# Mutating a nanobody against an archaeal Holliday junction resolvase

Target, Holliday junction resolvase: MSSVYERELKGIFEGDEKTLSKITKTCSALEKGNYYLTQGKPFIVVRAAGSFGVDLVALRGDISFLMEIKSSNTDTLHFSSVDGKLQRQAEKMQRECEKTRTLPVYGFRLKGHGGDSWRLFTMEIQKLEGRAKILQNRLPKLALSKSGNFIMRWEDGLPLSDFLVYLCK

Starting nanobody, numbered sequentially: QVQLVETGGGLVQAGGSLRLSCATSGFTYINYRRGWYRQAPGKERELVASILDSGVINYADSVKGRFTISRDNAKNTISLEMNSLKPDDTAVYYCNIRDTDNLDNQNWGQGTQVTVSS

The two are predicted to dock like this:
Amino acid sequence: MSSVYERELKGIFEGDEKTLSKITKTCSALEKGNYYLTQGKPFIVVRAAGSFGVDLVALRGDISFLMEIKSSNTDTLHFSSVDGKLQRQAEKMQRECEKTRTLPVYGFRLKGHGGDSWRLFTMEIQKLEGRAKILQNRLPKLALSKSGNFIMRWEDGLPLSDFLVYLCK
Amino acid sequence: QVQLVETGGGLVQAGGSLRLSCATSGFTYINYRRGWYRQAPGKERELVASILDSGVINYADSVKGRFTISRDNAKNTISLEMNSLKPDDTAVYYCNIRDTDNLDNQNWGQGTQVTVSS
């Protein structure tokens, strides 16, 4: 069940025609065109199965990044909820990305939202350089609660259609 | 025994600067986050800045560009350089360490007062 959204995002970044056709049925013409950009510049996407605390790894010769996927019926996730599992995963990913100078990406899929339903976020990594740094500057950062834990609000994220433009153009 | 000792608080005019320091010792956490929190009268305690054992830094939006967190691993200290201070920065500042593998495992210092006069 949770892997449905992992396979959806994987197919989008790979430029898979079946996936792109399905997700874009209710998108605007502009959004649809942006989604289809990955057919010209596809990624290799590997499912990590929760190892290392990430869901997907996206690889391309010019840019690679780690992805964690969340889906919800509600538009806000507090990472401190449910024993802080999300917060622990985020801090682990941030630690590993700092060490490896890689871009961490969170994908938030709002259930029941039509059209361009994915929103993307990152976390601050101080040692990023090159294209990864440029992309980090284009992605909204996860917000911090007063308690110092992450909050992910769907409306604050970058639409996936816009992120694909940064990746492919 | 885990110990966190803050120093460097005081009274300063708006626009001024202060540097806080926190010596940490006695913790056994493998993966951890250290940071500065603050609490003003009548308000809840809030994160100011954090630094993971890997060196990754996070700042509250209210202090970005004005405050700098740093560490000295040889001395087991973290520091907070506070510039362009505002009256709204007035608070007790606490040093914190938290196990990132078990968020219930954390420790606090006694706090140091920072007062920014207008």
């Amino acid at each position: 069940m949770s892997s449905v959204y992992e396979r959806e995002l994987k197919g989008i970044f790979e430029g898979d025609e079946k996936t792109l056709s399905k997700i874009t049925k209710t998108c605007s013409a502009l959004e649809k065109g942006n989604y289809y950009l990955t057919q010209g510049k596809p990624f290799i996407v590997v499912r990590a199965a929760g190892s290392f605390g990430v869901d997907l790894v996206a690889l391309r010769g010019d840019i690679s990044f780690l992805m964690e996927i969340k889906s919800s019926n509600t538009d806000t996730l507090h990472f401190s909820s449910v024993d802080g599992k999300l917060q622990r995963q985020a801090e682990k990913m941030q630690r590993e990305c700092e060490k490896t100078r890689t871009l961490p990406v969170y994908g938030f899929r709002l259930k029941g939202h039509g059209g361009d339903s994915w929103r993307l976020f990152t976390m601050e990594i101080q040692k990023l350089e090159g294209r990864a740094k440029i992309l980090q500057n284009r992605l909204p950062k996860l917000a911090l609660s007063k308690s110092g834990n992450f909050i992910m609000r769907w409306e604050d994220g970058l639409p996936l259609s816009d992120f694909l433009v940064y990746l492919c153009k | 025994q885990v110990q966190l000792v803050e120093t460097g608080g005081g009274l300063v005019q708006a626009g001024g600067s202060l540097r806080l320091s926190c010596a940490t010792s006695g913790f056994t956490y493998i993966n951890y986050r250290r940071g500065w929190y603050r609490q003003a009268p009548g308000k809840e305690r809030e994160l100011v800045a954090s630094i993971l054992d890997s060196g990754v830094i996070n700042y509250a939006d209210s202090v970005k560009g004005r405050f700098t967190i740093s560490r000295d691993n040889a001395k087991n200290t973290i520091s907070l350089e506070m510039n362009s201070l505002k009256p709204d920065d007035t608070a007790v500042y606490y040093c914190n360490i938290r196990d990132t593998d078990n968020l219930d495992n954390q420790n606090w210092g006694q706090g140091t007062q920072v007062t920014v006069s207008s």

All structures and binding effects here were computed, and none was measured.

## Around target Glu91 and Arg95

The first mutant, R33Y with R98Y, had far lower predicted affinity than the start. Both binder arginines had formed salt bridges with target Glu91, and they hydrogen-bonded to the target's Gly148 backbone and Asn149, respectively. Neutral tyrosines cannot replace that charge pairing, a likely cause, though the mutant could not be placed reliably.

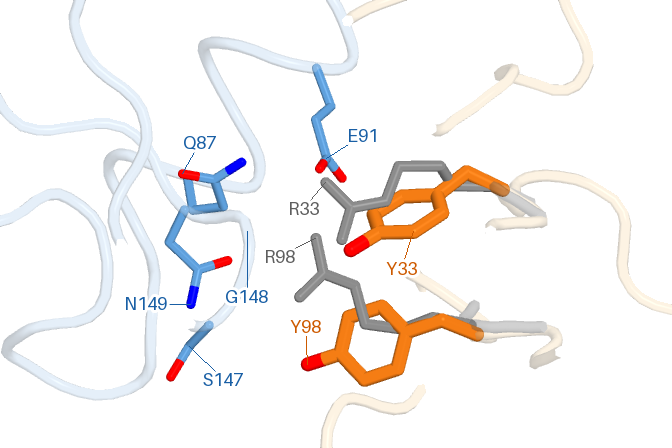
R33Y and R98Y, overlaid on the earlier pose near target Glu91, Gly148 and Asn149, with old side chains gray, new ones orange and target residues blue. Here and below, any dashes link polar atoms that lie close in one sampled model; the text goes by what most predictions agree on, which may be fewer bonds.

N31Y with S54Y was expected to help, and this became the working design. Binder Tyr31 lay against target Arg95, as the asparagine had. Binder Ser54 had touched only Arg95, whereas Tyr54 also reached target Gln94 and Glu98, hydrogen-bonding to Gln94 and the Glu91 backbone. That wider coverage may have outweighed a lost bond between the binder's Ile57 backbone and target Gln126.

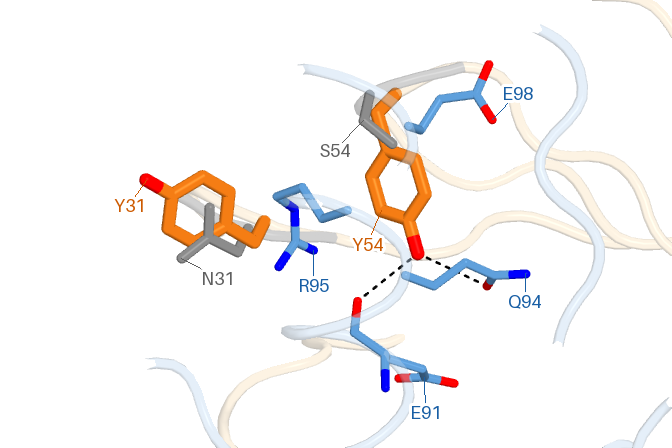
S54Y and N31Y beside target Glu91, Gln94, Arg95 and Glu98.

Y31N with D101E left computed binding about the same and was not kept. Binder Asn31 still met target Arg95, while Glu101 only grazed target Arg88 and Arg95. This hinted that Tyr31 had mattered little in the preceding gain.

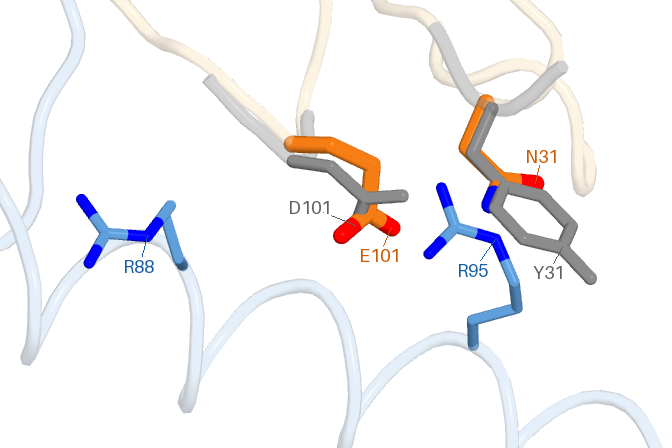
Y31N and D101E beside target Arg88 and Arg95.

Predicted affinity rose with L52Y and Y54S, and both were carried forward. Binder Tyr52 kept leucine's contact with target Glu91 and added a hydrogen bond to it. Back as serine, binder residue 54 gave up its hydrogen bonds and touched only target Glu98. A hydroxyl suits a carboxylate neighbor, so the new bond plausibly compensated.

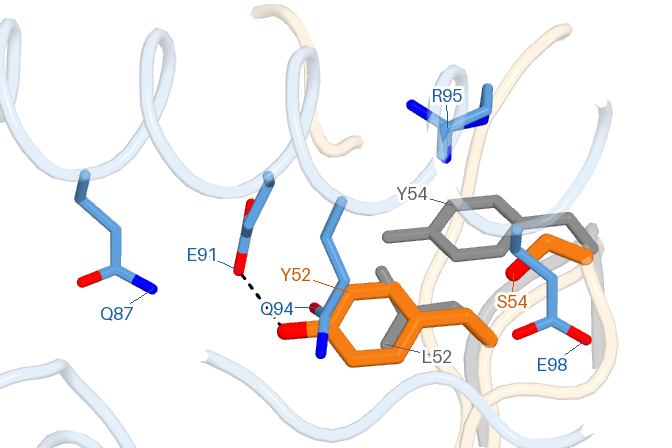
Y54S and L52Y beside target Glu91, Gln94, Arg95 and Glu98.

Y52R with T100V sent computed binding sharply down. Binder Arg52 formed salt bridges with target Glu91 and Glu98, which looked attractive. However, Val100 lacked threonine's hydrogen bond to target Arg95, and binder Val56 left target Gln94 and Glu98 for Gln126. The new charge pairs apparently did not pay for these changes, and the working design stayed as it was.

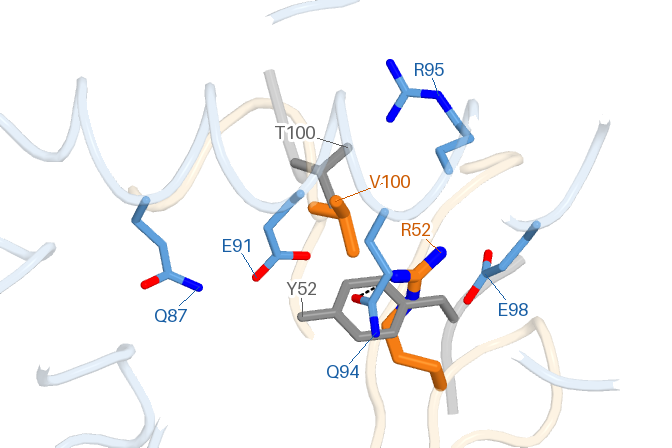
Y52R and T100V beside target Glu91, Gln94, Arg95 and Glu98.

## The target's helical face and the Gly148 strand

R33E with Y59N was expected to hurt badly. In the working design, binder Arg33 no longer bridged to target Glu91 but still bonded to the Gly148 backbone, while binder Tyr59 only brushed target Leu144. The mutant had no dependable modelled position. Losing that bond and putting an acid near Glu91 are both possible reasons.

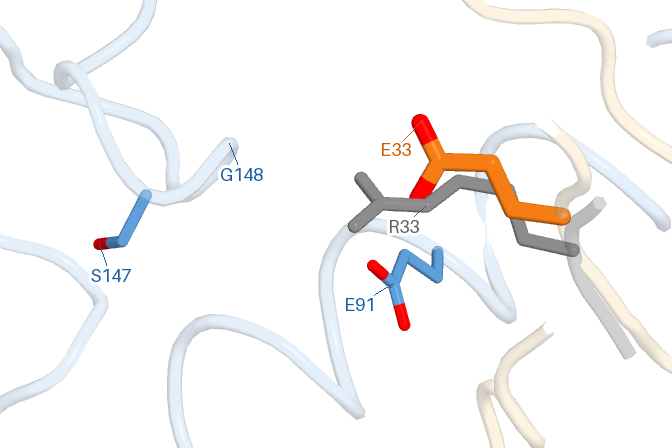
R33E beside target Glu91, Ser147 and Gly148.

With D53Y and T100R, predicted affinity was far lower. Both original binder residues had held target Arg95, Asp53 by a salt bridge and Thr100 by a hydrogen bond. The new contacts were uncertain, but removing a negative charge and adding a positive one beside an arginine was probably unfavorable.

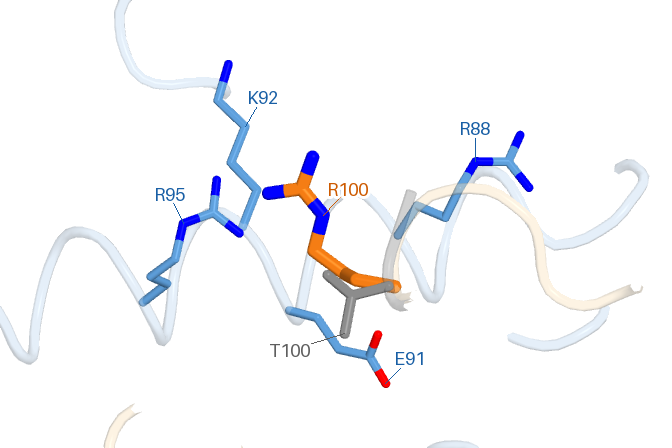
T100R beside target Arg88, Glu91, Lys92 and Arg95.

V56K with L103Q was predicted to be very harmful. Binder Lys56 lay against target Glu124 instead of Gln94 and Glu98, and binder Gln103 kept target Gln87 and Arg88 but lost Gly84. Nonpolar side chains may fit these helical surfaces better. A regained hydrogen bond from binder Arg98 to target Asn149 did not rescue the mutant.

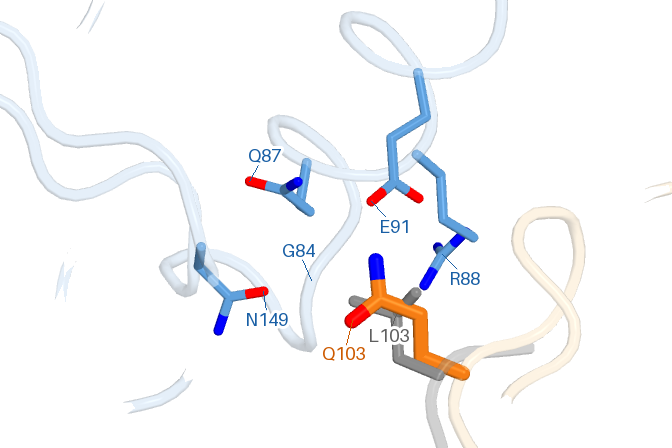
L103Q beside target Gly84, Gln87 and Arg88.

Computed binding fell steeply for V56P with R98I. Binder Pro56 preserved valine's contacts, but Ile98 lost the salt bridge to target Glu91 and found no stable partner. Binder Arg33 also switched from target Gly148 to Asn149, and Leu103 slipped off target Gly84 and Arg88. The missing salt bridge was a natural suspect, although proline's backbone constraint could have contributed.

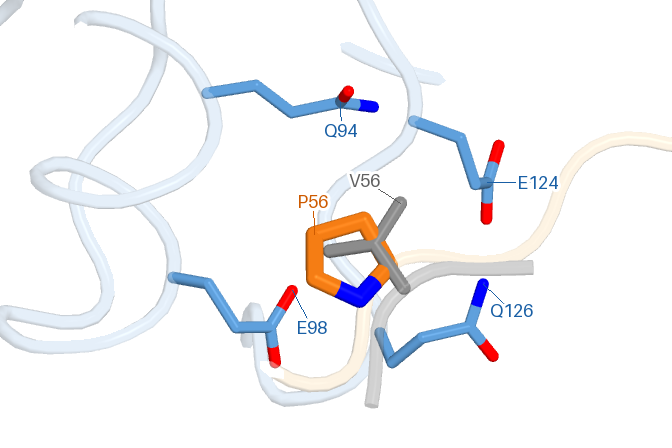
V56P beside target Gln94, Glu98, Glu124 and Gln126.

## CDR2 and CDR3 along the helix

Y52F with T100N gave much lower predicted affinity. Binder Phe52 still rested on target Glu91 but had no hydroxyl to bond with it. Asn100 merely skimmed the helix, losing threonine's packing on target Glu91 and its bond to Arg95. Two modest chemical changes thus seemed to remove well-placed polar contacts, though their shares could not be separated.

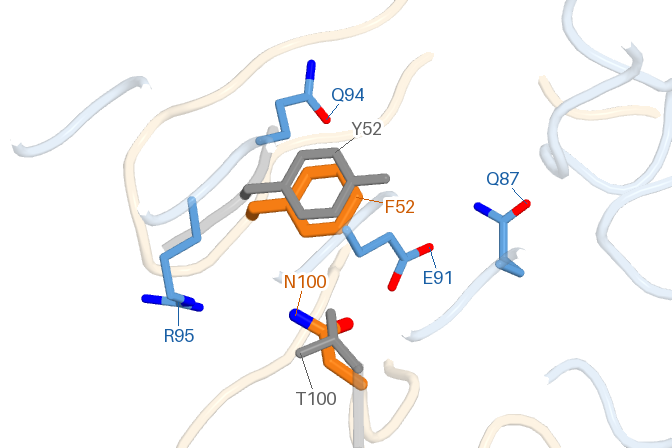
Y52F and T100N beside target Gln87, Glu91, Gln94 and Arg95.

The V56H and I57N pair was expected to hurt greatly. Binder His56 gained hydrogen bonds to target Gln94 and Glu98 and reached Glu124 and Gln126, while binder residue 57 remained peripheral. The contacts did not explain this loss.

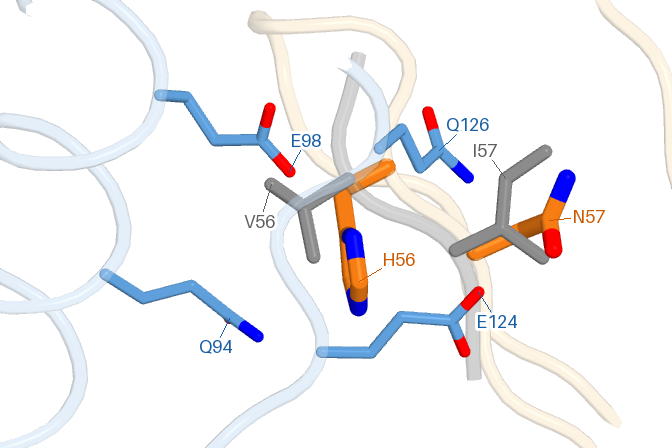
V56H and I57N beside target Gln94, Glu98, Glu124 and Gln126.

For D53M with T100K, computed binding dropped a long way. No trustworthy arrangement emerged, but the chemistry echoed D53Y with T100R: the binder lost its acidic partner for target Arg95 and gained a positive charge nearby. Since both mutants changed both positions, neither showed which mattered more.

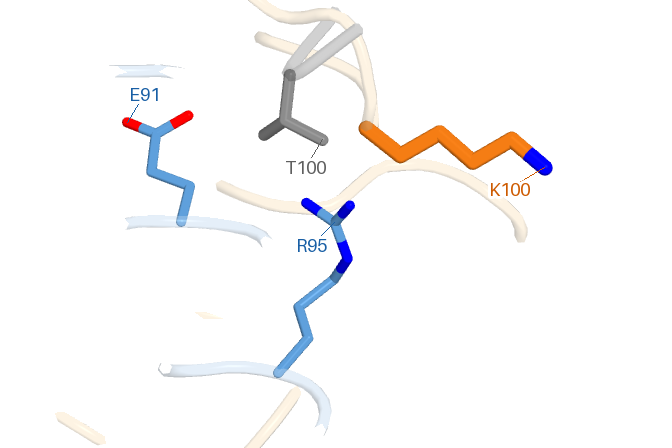
T100K beside target Glu91 and Arg95.

G55R with L103V lowered predicted affinity severely. Binder Gly55 had scarcely met target Gln126, whereas Leu103 had covered target Gly84, Gln87 and Arg88. Valine may have been too short, or the loop may have needed glycine's flexibility. Without a reliable model of the mutant complex, both remained guesses.

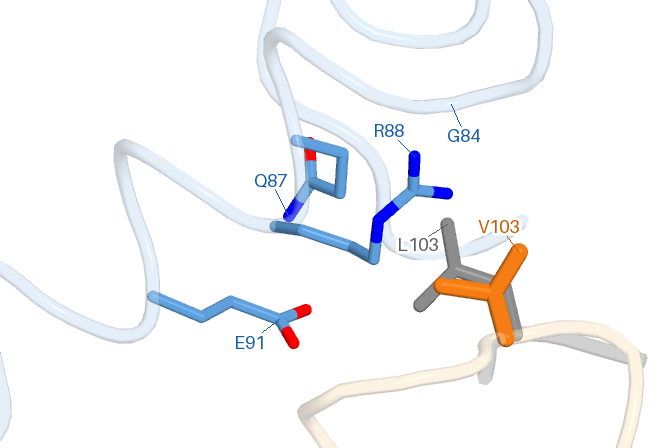
L103V beside target Gly84, Gln87 and Arg88.

## Near target Arg88, Leu144 and Arg95

R33S with D101F was predicted to do substantial harm. Binder Ser33 lost the bond to the target's Gly148 backbone and made no lasting contact. Phe101, like the aspartate, hardly reached target Arg88, and binder Leu103 came away from target Gly84 and Arg88. Serine was probably too short to stand in for arginine.

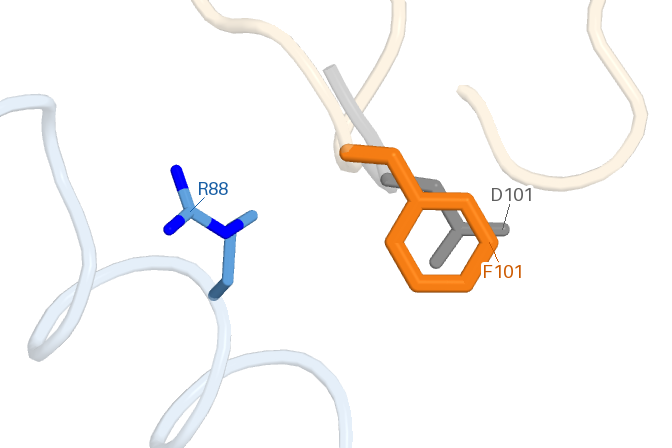
D101F beside target Arg88.

N58Q with D101E raised computed binding, and both entered the working design. Binder Gln58 sat against target Leu144, as Asn58 had by then, and Glu101 stayed at the fringe of target Arg88. Binder Thr100 even lost its hydrogen bond to target Arg95, so that bond seemed dispensable. The contacts offered no clear reason for the gain.

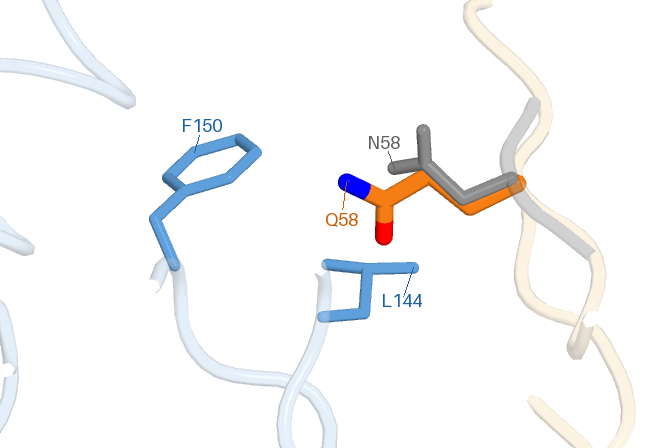
N58Q beside target Leu144 and Phe150.

Y31G with Y52H was expected to hurt and was not kept. Binder Gly31 lost most of its contact with target Arg95, and His52 leaned on Arg95 instead of bonding to target Glu91. Binder Arg33 traded target Gly148 for Gln94. New contacts from binder Ser54 and Gly55 apparently did not make up the difference.

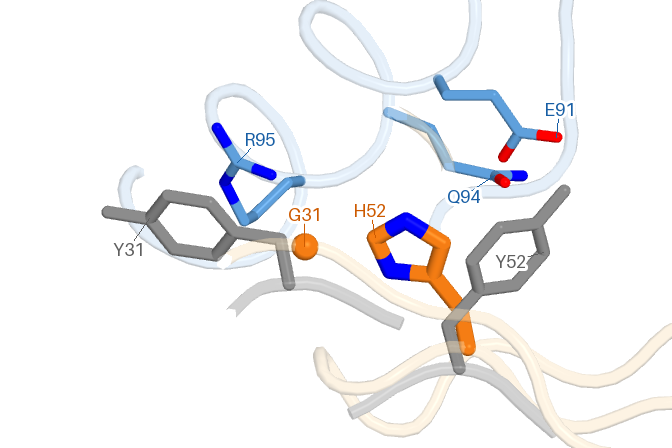
Y52H and Y31G beside target Glu91, Gln94 and Arg95.

## The interface as a whole

The best design carried N31Y, L52Y, N58Q and D101E. Its predicted affinity was far higher than the start's, and its interface was modelled with confidence.

Final sequence: QVQLVETGGGLVQAGGSLRLSCATSGFTYIYYRRGWYRQAPGKERELVASIYDSGVIQYADSVKGRFTISRDNAKNTISLEMNSLKPDDTAVYYCNIRDTENLDNQNWGQGTQVTVSS

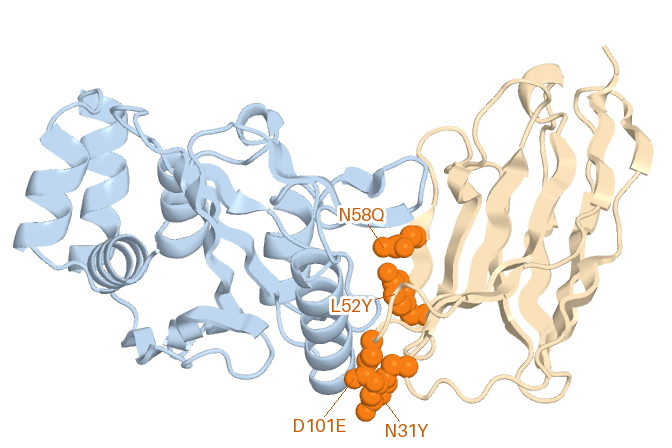
The final complex, with the target pale blue, the binder pale orange and side chains that differ from the start as orange spheres.

The predictions favored a binder that surrounded target Glu91 with a positive charge at Arg98, a hydrogen-bonding aromatic at Tyr52 and a compact Thr100. They also favored an acid at binder position 53, near target Arg95, and aliphatic Val56 and Leu103 against the helical face. At target Lys146 to Gly148, binder Arg33 and framework Tyr37 and Leu47 supplied hydrogen bonds to the backbone, although those framework residues were never varied.

Because mutations came in pairs, these preferences are inferences. The predictions argued against replacing binder Arg33, Arg98 or Tyr52, putting a positive charge at 100 while removing Asp53, and making Leu103 shorter or polar. Extra polar contacts were not enough either: mutants that added them while disturbing existing ones still had lower computed binding.